Reading a nanobody interface on a Ferrovum endonuclease-like protein

The surface this binder covers is a patch of helices, strands and loops that mixes hydrophobic and charged side chains. It belongs to the target, a PD-(D/E)XK endonuclease-like domain-containing protein from Ferrovum sp., possibly shown as a single domain. All structures and binding outcomes here are computed rather than measured.

Target: MLTFNPERHEYRWNGQVVPSVTQVLEPLSDYSMVPVAVLERKKQIGLAVHAAIELDLKGDLDESTIHPAWEGYFHGWRKFKEQSGFVVESTEQRVFSEKYRFAGTLDLVGALHRVPALIDTKTTTVLMPTVGPQTAAYAEGIKKTRINRYALQLSPDGKYNLEPCTDKGDWATFQAALTLWYWRQKCKKQ

Starting nanobody: QVQLVESGGGSVQAGGSLRLSCAASGYISDFKRMGWFRQAPGKEREGVAALIVGFGLKYYADSVKGRFTVSLDNAKNTVYLQMNSLKPEDTALYYCAATKGDTRNPWADDEYDYWGQGTQVTVSA

This is the structural model for those sequences.
Amino acid sequence: MLTFNPERHEYRWNGQVVPSVTQVLEPLSDYSMVPVAVLERKKQIGLAVHAAIELDLKGDLDESTIHPAWEGYFHGWRKFKEQSGFVVESTEQRVFSEKYRFAGTLDLVGALHRVPALIDTKTTTVLMPTVGPQTAAYAEGIKKTRINRYALQLSPDGKYNLEPCTDKGDWATFQAALTLWYWRQKCKKQ
Amino acid sequence: QVQLVESGGGSVQAGGSLRLSCAASGYISDFKRMGWFRQAPGKEREGVAALIVGFGLKYYADSVKGRFTVSLDNAKNTVYLQMNSLKPEDTALYYCAATKGDTRNPWADDEYDYWGQGTQVTVSA
Repeated sequence: MLTFNPERHEYRWNGQVVPSVTQVLEPLSDYSMVPVAVLERKKQIGLAVHAAIELDLKGDLDESTIHPAWEGYFHGWRKFKEQSGFVVESTEQRVFSEKYRFAGTLDLVGALHRVPALIDTKTTTVLMPTVGPQTAAYAEGIKKTRINRYALQLSPDGKYNLEPCTDKGDWATFQAALTLWYWRQKCKKQ
Repeated sequence: QVQLVESGGGSVQAGGSLRLSCAASGYISDFKRMGWFRQAPGKEREGVAALIVGFGLKYYADSVKGRFTVSLDNAKNTVYLQMNSLKPEDTALYYCAATKGDTRNPWADDEYDYWGQGTQVTVSA
């Protein structure tokens, strides 16, 4: 059974820790030049935006509580929703690959112009190249390895960029990172 | 050790109002999310209302929209659930829940680390 510990951000399958997609890919990103406080603030903004998008789609959001620190990103989301014709089928879908033993939470699955699409929302200034392997891992986790994959980059000025993830090597890159993650865990238990 | 203590439950006739309180033993600002859940006899526990601390986001189940309001008072270290226009189907044991974790799923109860003991709300026809 898959369980999640929110304080630790930790998935377990039948009591054993399995990595999340983002934990697997973390070593491929270098944030060493960014102060910890800046990283934490950006993470909290991203979490608020993701929660607001989820609530907006369910009709559960109290719009009077939208915060100035992230309202621009949310306006970008609404502009995307209005302009793109994206029809949402699921949000915040928890995924688990028993075969490859990794877990995660997938932002959006739906259709763009009646074509199935998987979209990962980002509030970062720059789209990291790891977004390709990340969306490929989500596609594997839902067993739709041929689904069109996108990063939706939201900006604080209310703009958005919908970037397709088309690198055929993305899954192989994720698999390599996953192998390394498990190798590192084995070494720590020594 | 963080503890959550609910109060304000009771019996009321349909159309009435109640205000539930949830007092925290630690600083409420240390939590990332706080919410209210309820469980009626023979039913699964369900999310009712919640807020994301610090950014002020609030959200409500469809069944309570327009009738219930969640709010937070940092000075009193308390989260409230104002329940108006109560219906018999609102009868349940109401729980306060919180987490310090980074989570995004507003309604999954496995994403809350801290839970109160519950306070009973009974609405008669």

Numbering runs sequentially along each chain and follows no antibody scheme. Every substitution is in the binder, and each round is compared with the reference, the best design up to that point.

Round 1. Is the Y59M variant predicted to bind better or worse than the reference?

Result: Worse; predicted binding drops. In the reference, Y59 of CDR2 rests against target L55. With methionine, no reliable binding pose emerges. A flexible chain may cover the leucine less well than a flat ring does. Y59 stays.

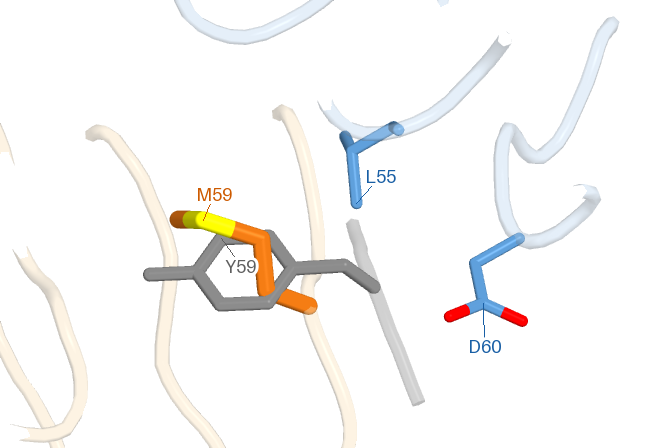
Y59M near target L55 and D60, with the old side chain gray, the new one orange and target residues blue. Here and below, any dashes link polar atoms that lie close in one sampled model; only those that persist from model to model count as bonds in the text.

Round 2. Is predicted binding diminished in the Y59V + D102I variant?

Result: Yes, greatly, and the pair is dropped. Valine removes the ring that lies on target L55. Isoleucine replaces a CDR3 aspartate that forms a salt bridge with target K43, hydrogen bonds to Q44 and touches L47, but sits near the like charge of E40. The variant's placement is uncertain, and neither substitution can be blamed alone.

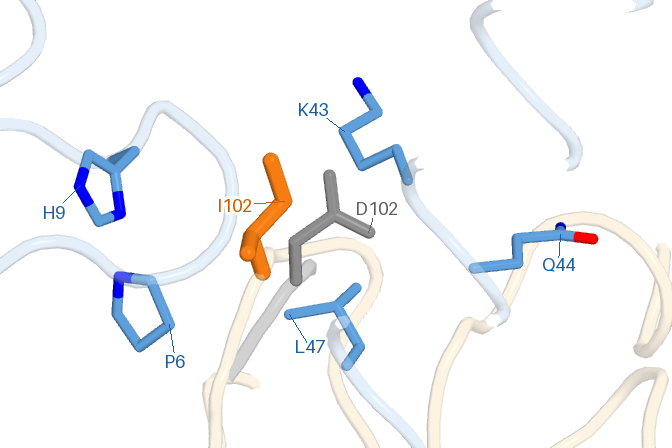
D102I with target P6, H9, K43, Q44 and L47.

Round 3. Consider G101K. Does it raise, lower or preserve predicted binding?

Result: It lowers it, so G101 stays. This CDR3 glycine only grazes target P6 and E7. Lysine might seem a natural partner for E7, yet the variant has no dependable pose. A long side chain may not fit here.

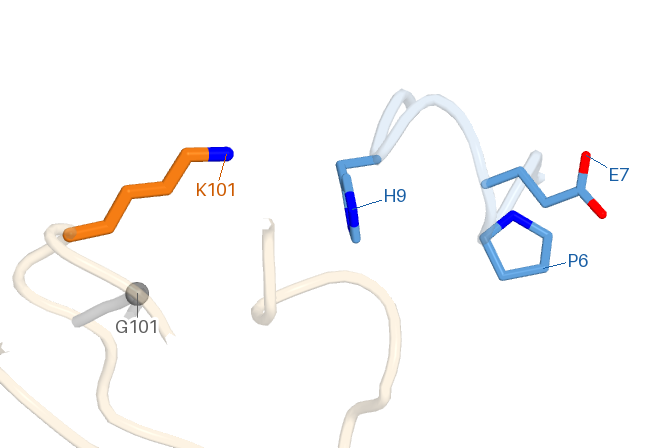
G101K beside target P6, E7 and H9.

Round 4. True or false: D102L is predicted to bind less tightly than the reference.

Result: False; it is predicted to bind far more tightly and becomes the reference. Leucine gives up the salt bridge to target K43 and the hydrogen bond to Q44, and lies against both residues instead. The repulsion from target E40 also disappears. Nonpolar contact with this helix, free of that repulsion, seems worth more than the lost bonds. Other contacts shift too: binder F55 reaches target R41 and binder L57 reaches A48, while binder P106 leaves target E54.

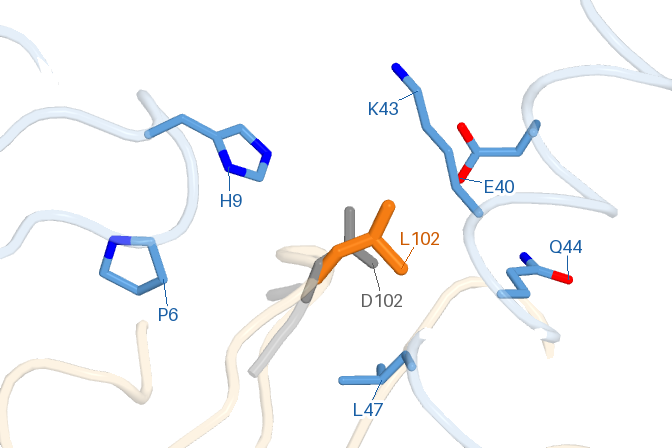
D102L among target E40, K43, Q44 and L47, with P6 and H9.

Round 5. If T103F were made, would predicted binding suffer?

Result: Yes, it would, and T103 stays. Threonine and phenylalanine at this CDR3 position both touch target F4, so the larger ring finds no new partner. Next door, binder R104 trades packing against target T105 for packing against E92. These contacts do not clearly explain the decline.

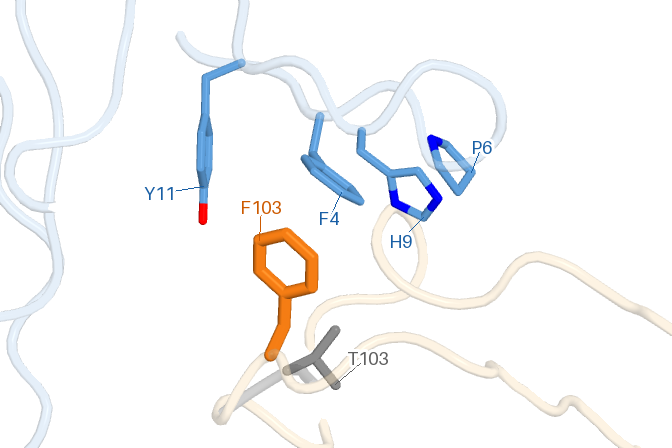
T103F with target F4, P6, H9 and Y11.

Round 6. Should D110T + Y112R be expected to bind better or worse than the reference?

Result: Worse; modelled binding falls, and neither is kept. D110 in CDR3 touches target F4, hydrogen bonds to its backbone and pairs with target R94. Threonine holds none of these contacts. Binder Y112 merely brushes target P6, whereas arginine brings a positive charge close to target R8. Lost bonds and new repulsion could both contribute.

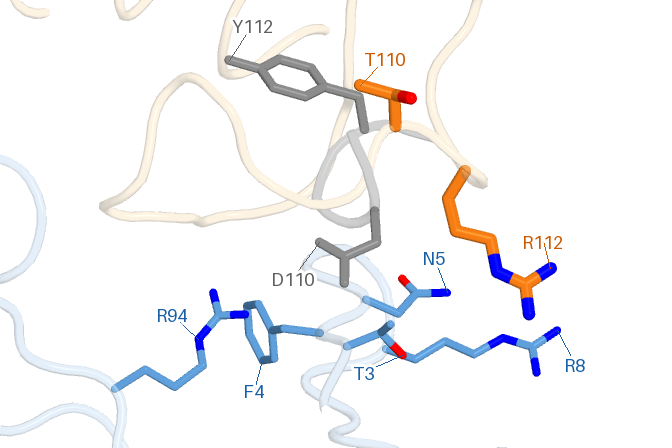
D110T + Y112R near target T3, F4, N5, R8 and R94.

Round 7. Does G54E + D113S diminish predicted binding?

Result: No; predicted binding is enhanced, and both substitutions join the reference. In CDR2, a glycine that hardly reaches target H67 becomes a glutamate forming a salt bridge with target R41. In CDR3, serine removes a negative charge beside target E7, and binder T99 and K100 gain hydrogen bonds to that glutamate. Both changes make electrostatic sense, but their shares cannot be separated.

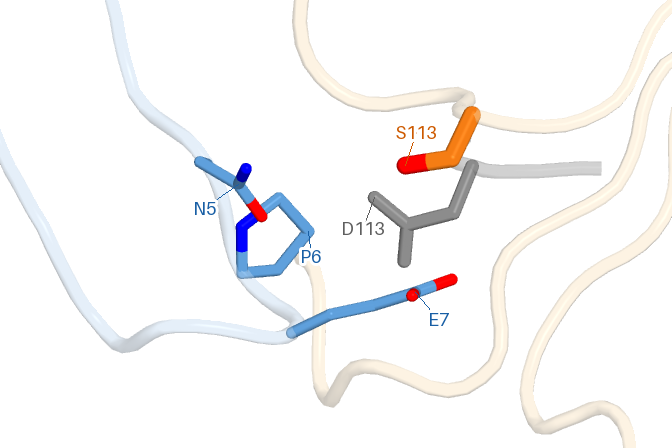
D113S beside target N5, P6 and E7.

Round 8. Consider T99V + N105G. Is binding expected to rise, fall or hold?

Result: It is expected to fall, so both CDR3 substitutions are discarded. Valine touches target P6 and E7 but lacks the hydroxyl with which threonine bonds to E7. Position 105 has no lasting target contact either way, though glycine could loosen the loop. Binder D110 also loses its bonds to target R94 and the F4 backbone, which suggests a wider disturbance.

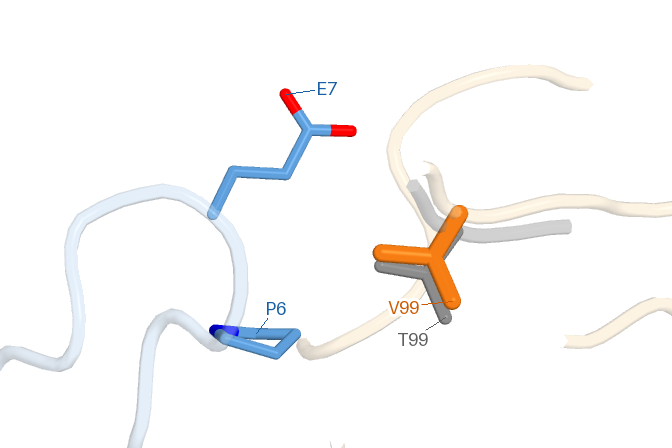
T99V next to target P6 and E7.

Round 9. True or false: F55D + E111L is predicted to bind less tightly than the reference.

Result: True, by a wide margin, and the reference is unchanged. F55 in CDR2 nestles against target A48, H67 and W70, while E111 in CDR3 touches target F4 and P6 and pairs with R94. The variant puts a charge at a largely nonpolar site and removes one from a salt bridge. Either could account for the absence of a credible pose.

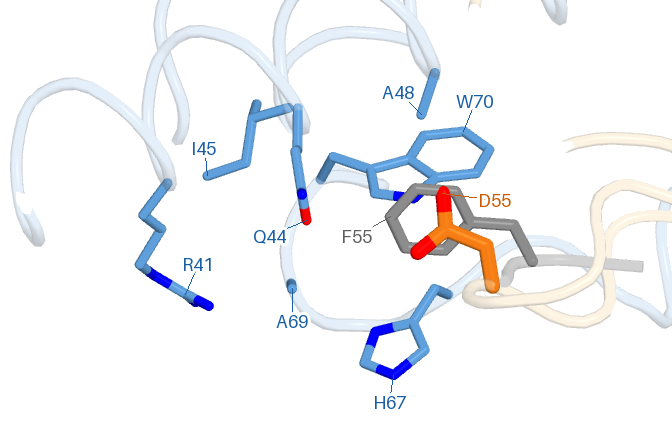
F55D with target R41, Q44, I45, A48, H67, A69 and W70.

Round 10. Would predicted binding suffer with L57Y + R104K?

Result: Yes, severely, and neither is retained. L57 in CDR2 fits against target A48, L55 and W70, where tyrosine may be too bulky. R104 in CDR3 hydrogen bonds to target H50, touches T105 and forms salt bridges with E92 and D107. Lysine keeps the charge but not arginine's flat end group. With no trustworthy pose, the cause stays open.

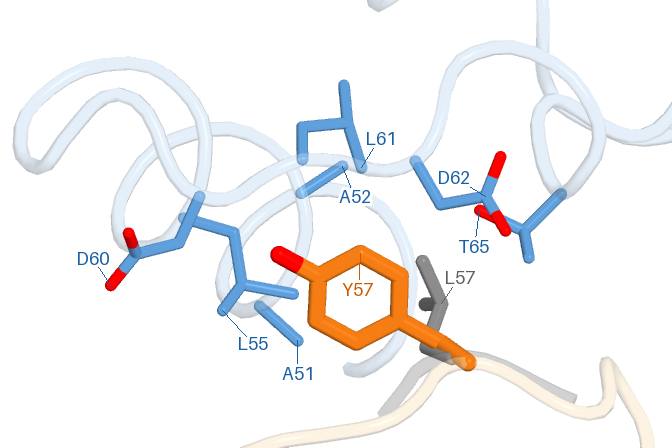
L57Y, laid onto the earlier design's pose, near target A51, L55, L61 and T65.

Round 11. Does T103Q + R104L come out better or worse than the reference in predicted binding?

Result: Far worse; the pair is set aside. Glutamine lengthens a side chain that currently touches target P6, and leucine cannot reproduce the arginine's bonds to target H50, E92 and D107. A nonpolar group may suit that polar site poorly, but the variant cannot be placed reliably and position 103 may share the blame.

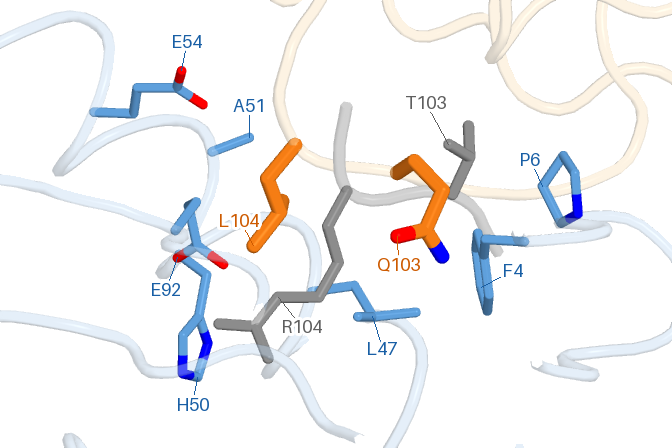
T103Q + R104L with target F4, P6, H50, E54 and E92.

Round 12. Is modelled binding diminished by Y114F?

Result: No, it is about the same, and the reference keeps Y114. Either ring at this CDR3 position only skims target E7, so the tyrosine hydroxyl appears to add little.

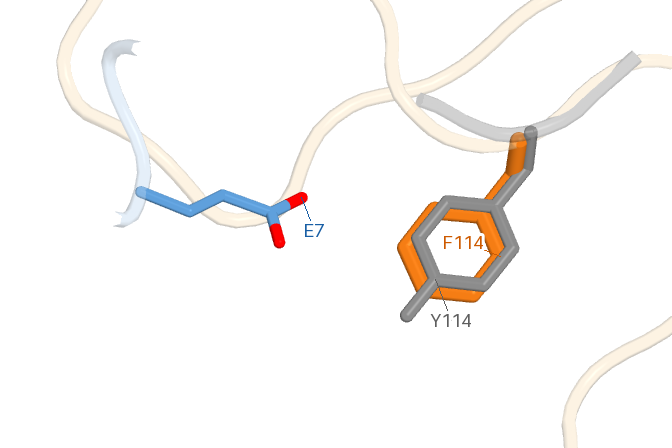
Y114F near target E7.

Round 13. Consider I52S + G56N. Does it raise, lower or preserve predicted binding?

Result: It lowers it sharply, and both CDR2 substitutions are dropped. Serine loses the isoleucine's faint contact with target A51, while asparagine settles against target T65, which glycine scarcely meets. Binder F55 gains contacts with target R41, Q44 and I45, and binder R104 loses its hydrogen bond to H50. These shifts hardly explain so large a drop; the original residues may help shape the loop.

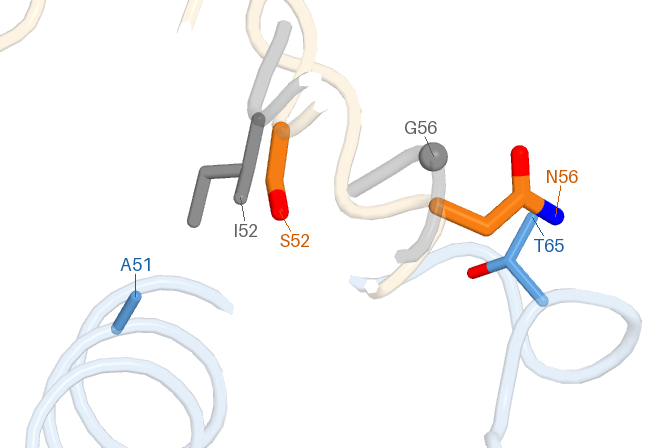
I52S + G56N beside target A51 and T65.

Round 14. True or false: Y59F + R104H is expected to bind less tightly than the reference.

Result: False; predicted binding is roughly equal, and the reference stands. Phenylalanine keeps the tyrosine's contacts with target A51 and L55, consistent with the ring being what counts. Histidine loses the arginine's bonds to target H50, E92 and D107, and lies against F4 and T105. Those salt bridges are therefore dispensable in this pairing, perhaps because ring packing compensates.

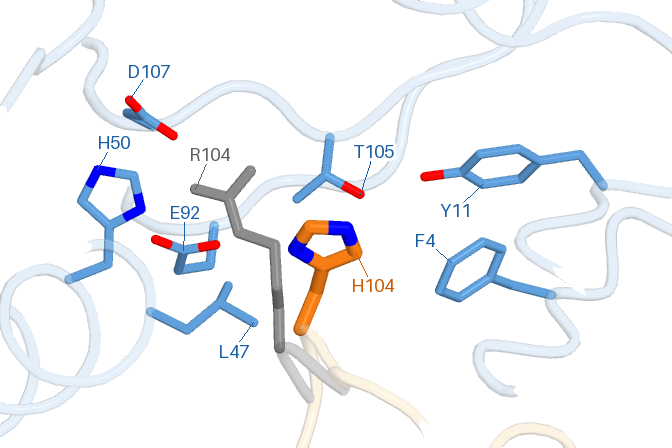
R104H among target F4, H50, E92, T105 and D107.

Round 15. If K32Y + G101A were made, would predicted binding suffer?

Result: No, it would improve, and both are carried forward. In CDR1, a lysine that by now barely reaches target Q44 becomes a tyrosine resting on target L47. Alanine adds a methyl group against target P6, where the much longer lysine fared poorly. Binder T99 and K100 lose their hydrogen bonds to target E7, but binder T103 and D110 gain contact with F4. The added packing plausibly outweighs the loss, though neither substitution is tested alone.

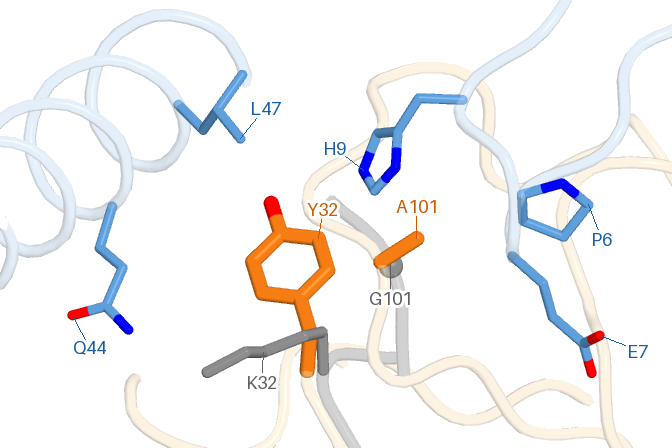
K32Y + G101A with target P6, E7, H9, Q44 and L47.

The best design overall carries K32Y + G54E + G101A + D102L + D113S. It has a confidently modelled interface and is predicted to bind far better than the starting nanobody.

Final nanobody: QVQLVESGGGSVQAGGSLRLSCAASGYISDFYRMGWFRQAPGKEREGVAALIVEFGLKYYADSVKGRFTVSLDNAKNTVYLQMNSLKPEDTALYYCAATKALTRNPWADDEYSYWGQGTQVTVSA

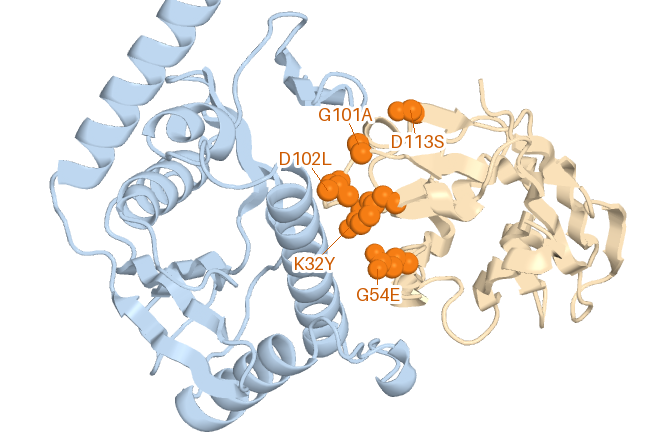
The whole final complex, with the target pale blue, the binder pale orange and side chains that differ from the start as orange spheres.

For this target, the predictions favor nonpolar cover over the helices. Binder L102, the clearest single gain, lies on target K43, Q44 and L47, with binder Y32 also on L47. Binder F55 and L57 cover target A48 and W70, and an aromatic ring at binder position 59 suits target L55. Near target F4 and P6, compact side chains are favored: alanine at binder position 101 and threonine at 103.

The favored designs also match charges, with binder E54 facing target R41 and binder D110 and E111 facing R94. Binder R104 pairs with target E92 and D107, though histidine is tolerated alongside Y59F. Much of this evidence comes from paired substitutions. With that caution, the predictions argue against acids near target E40 or E7, a positive charge near target R8, bulk at binder positions 101 and 103, lysine or leucine at 104, a charge in place of binder F55, and replacing binder I52 and G56 together.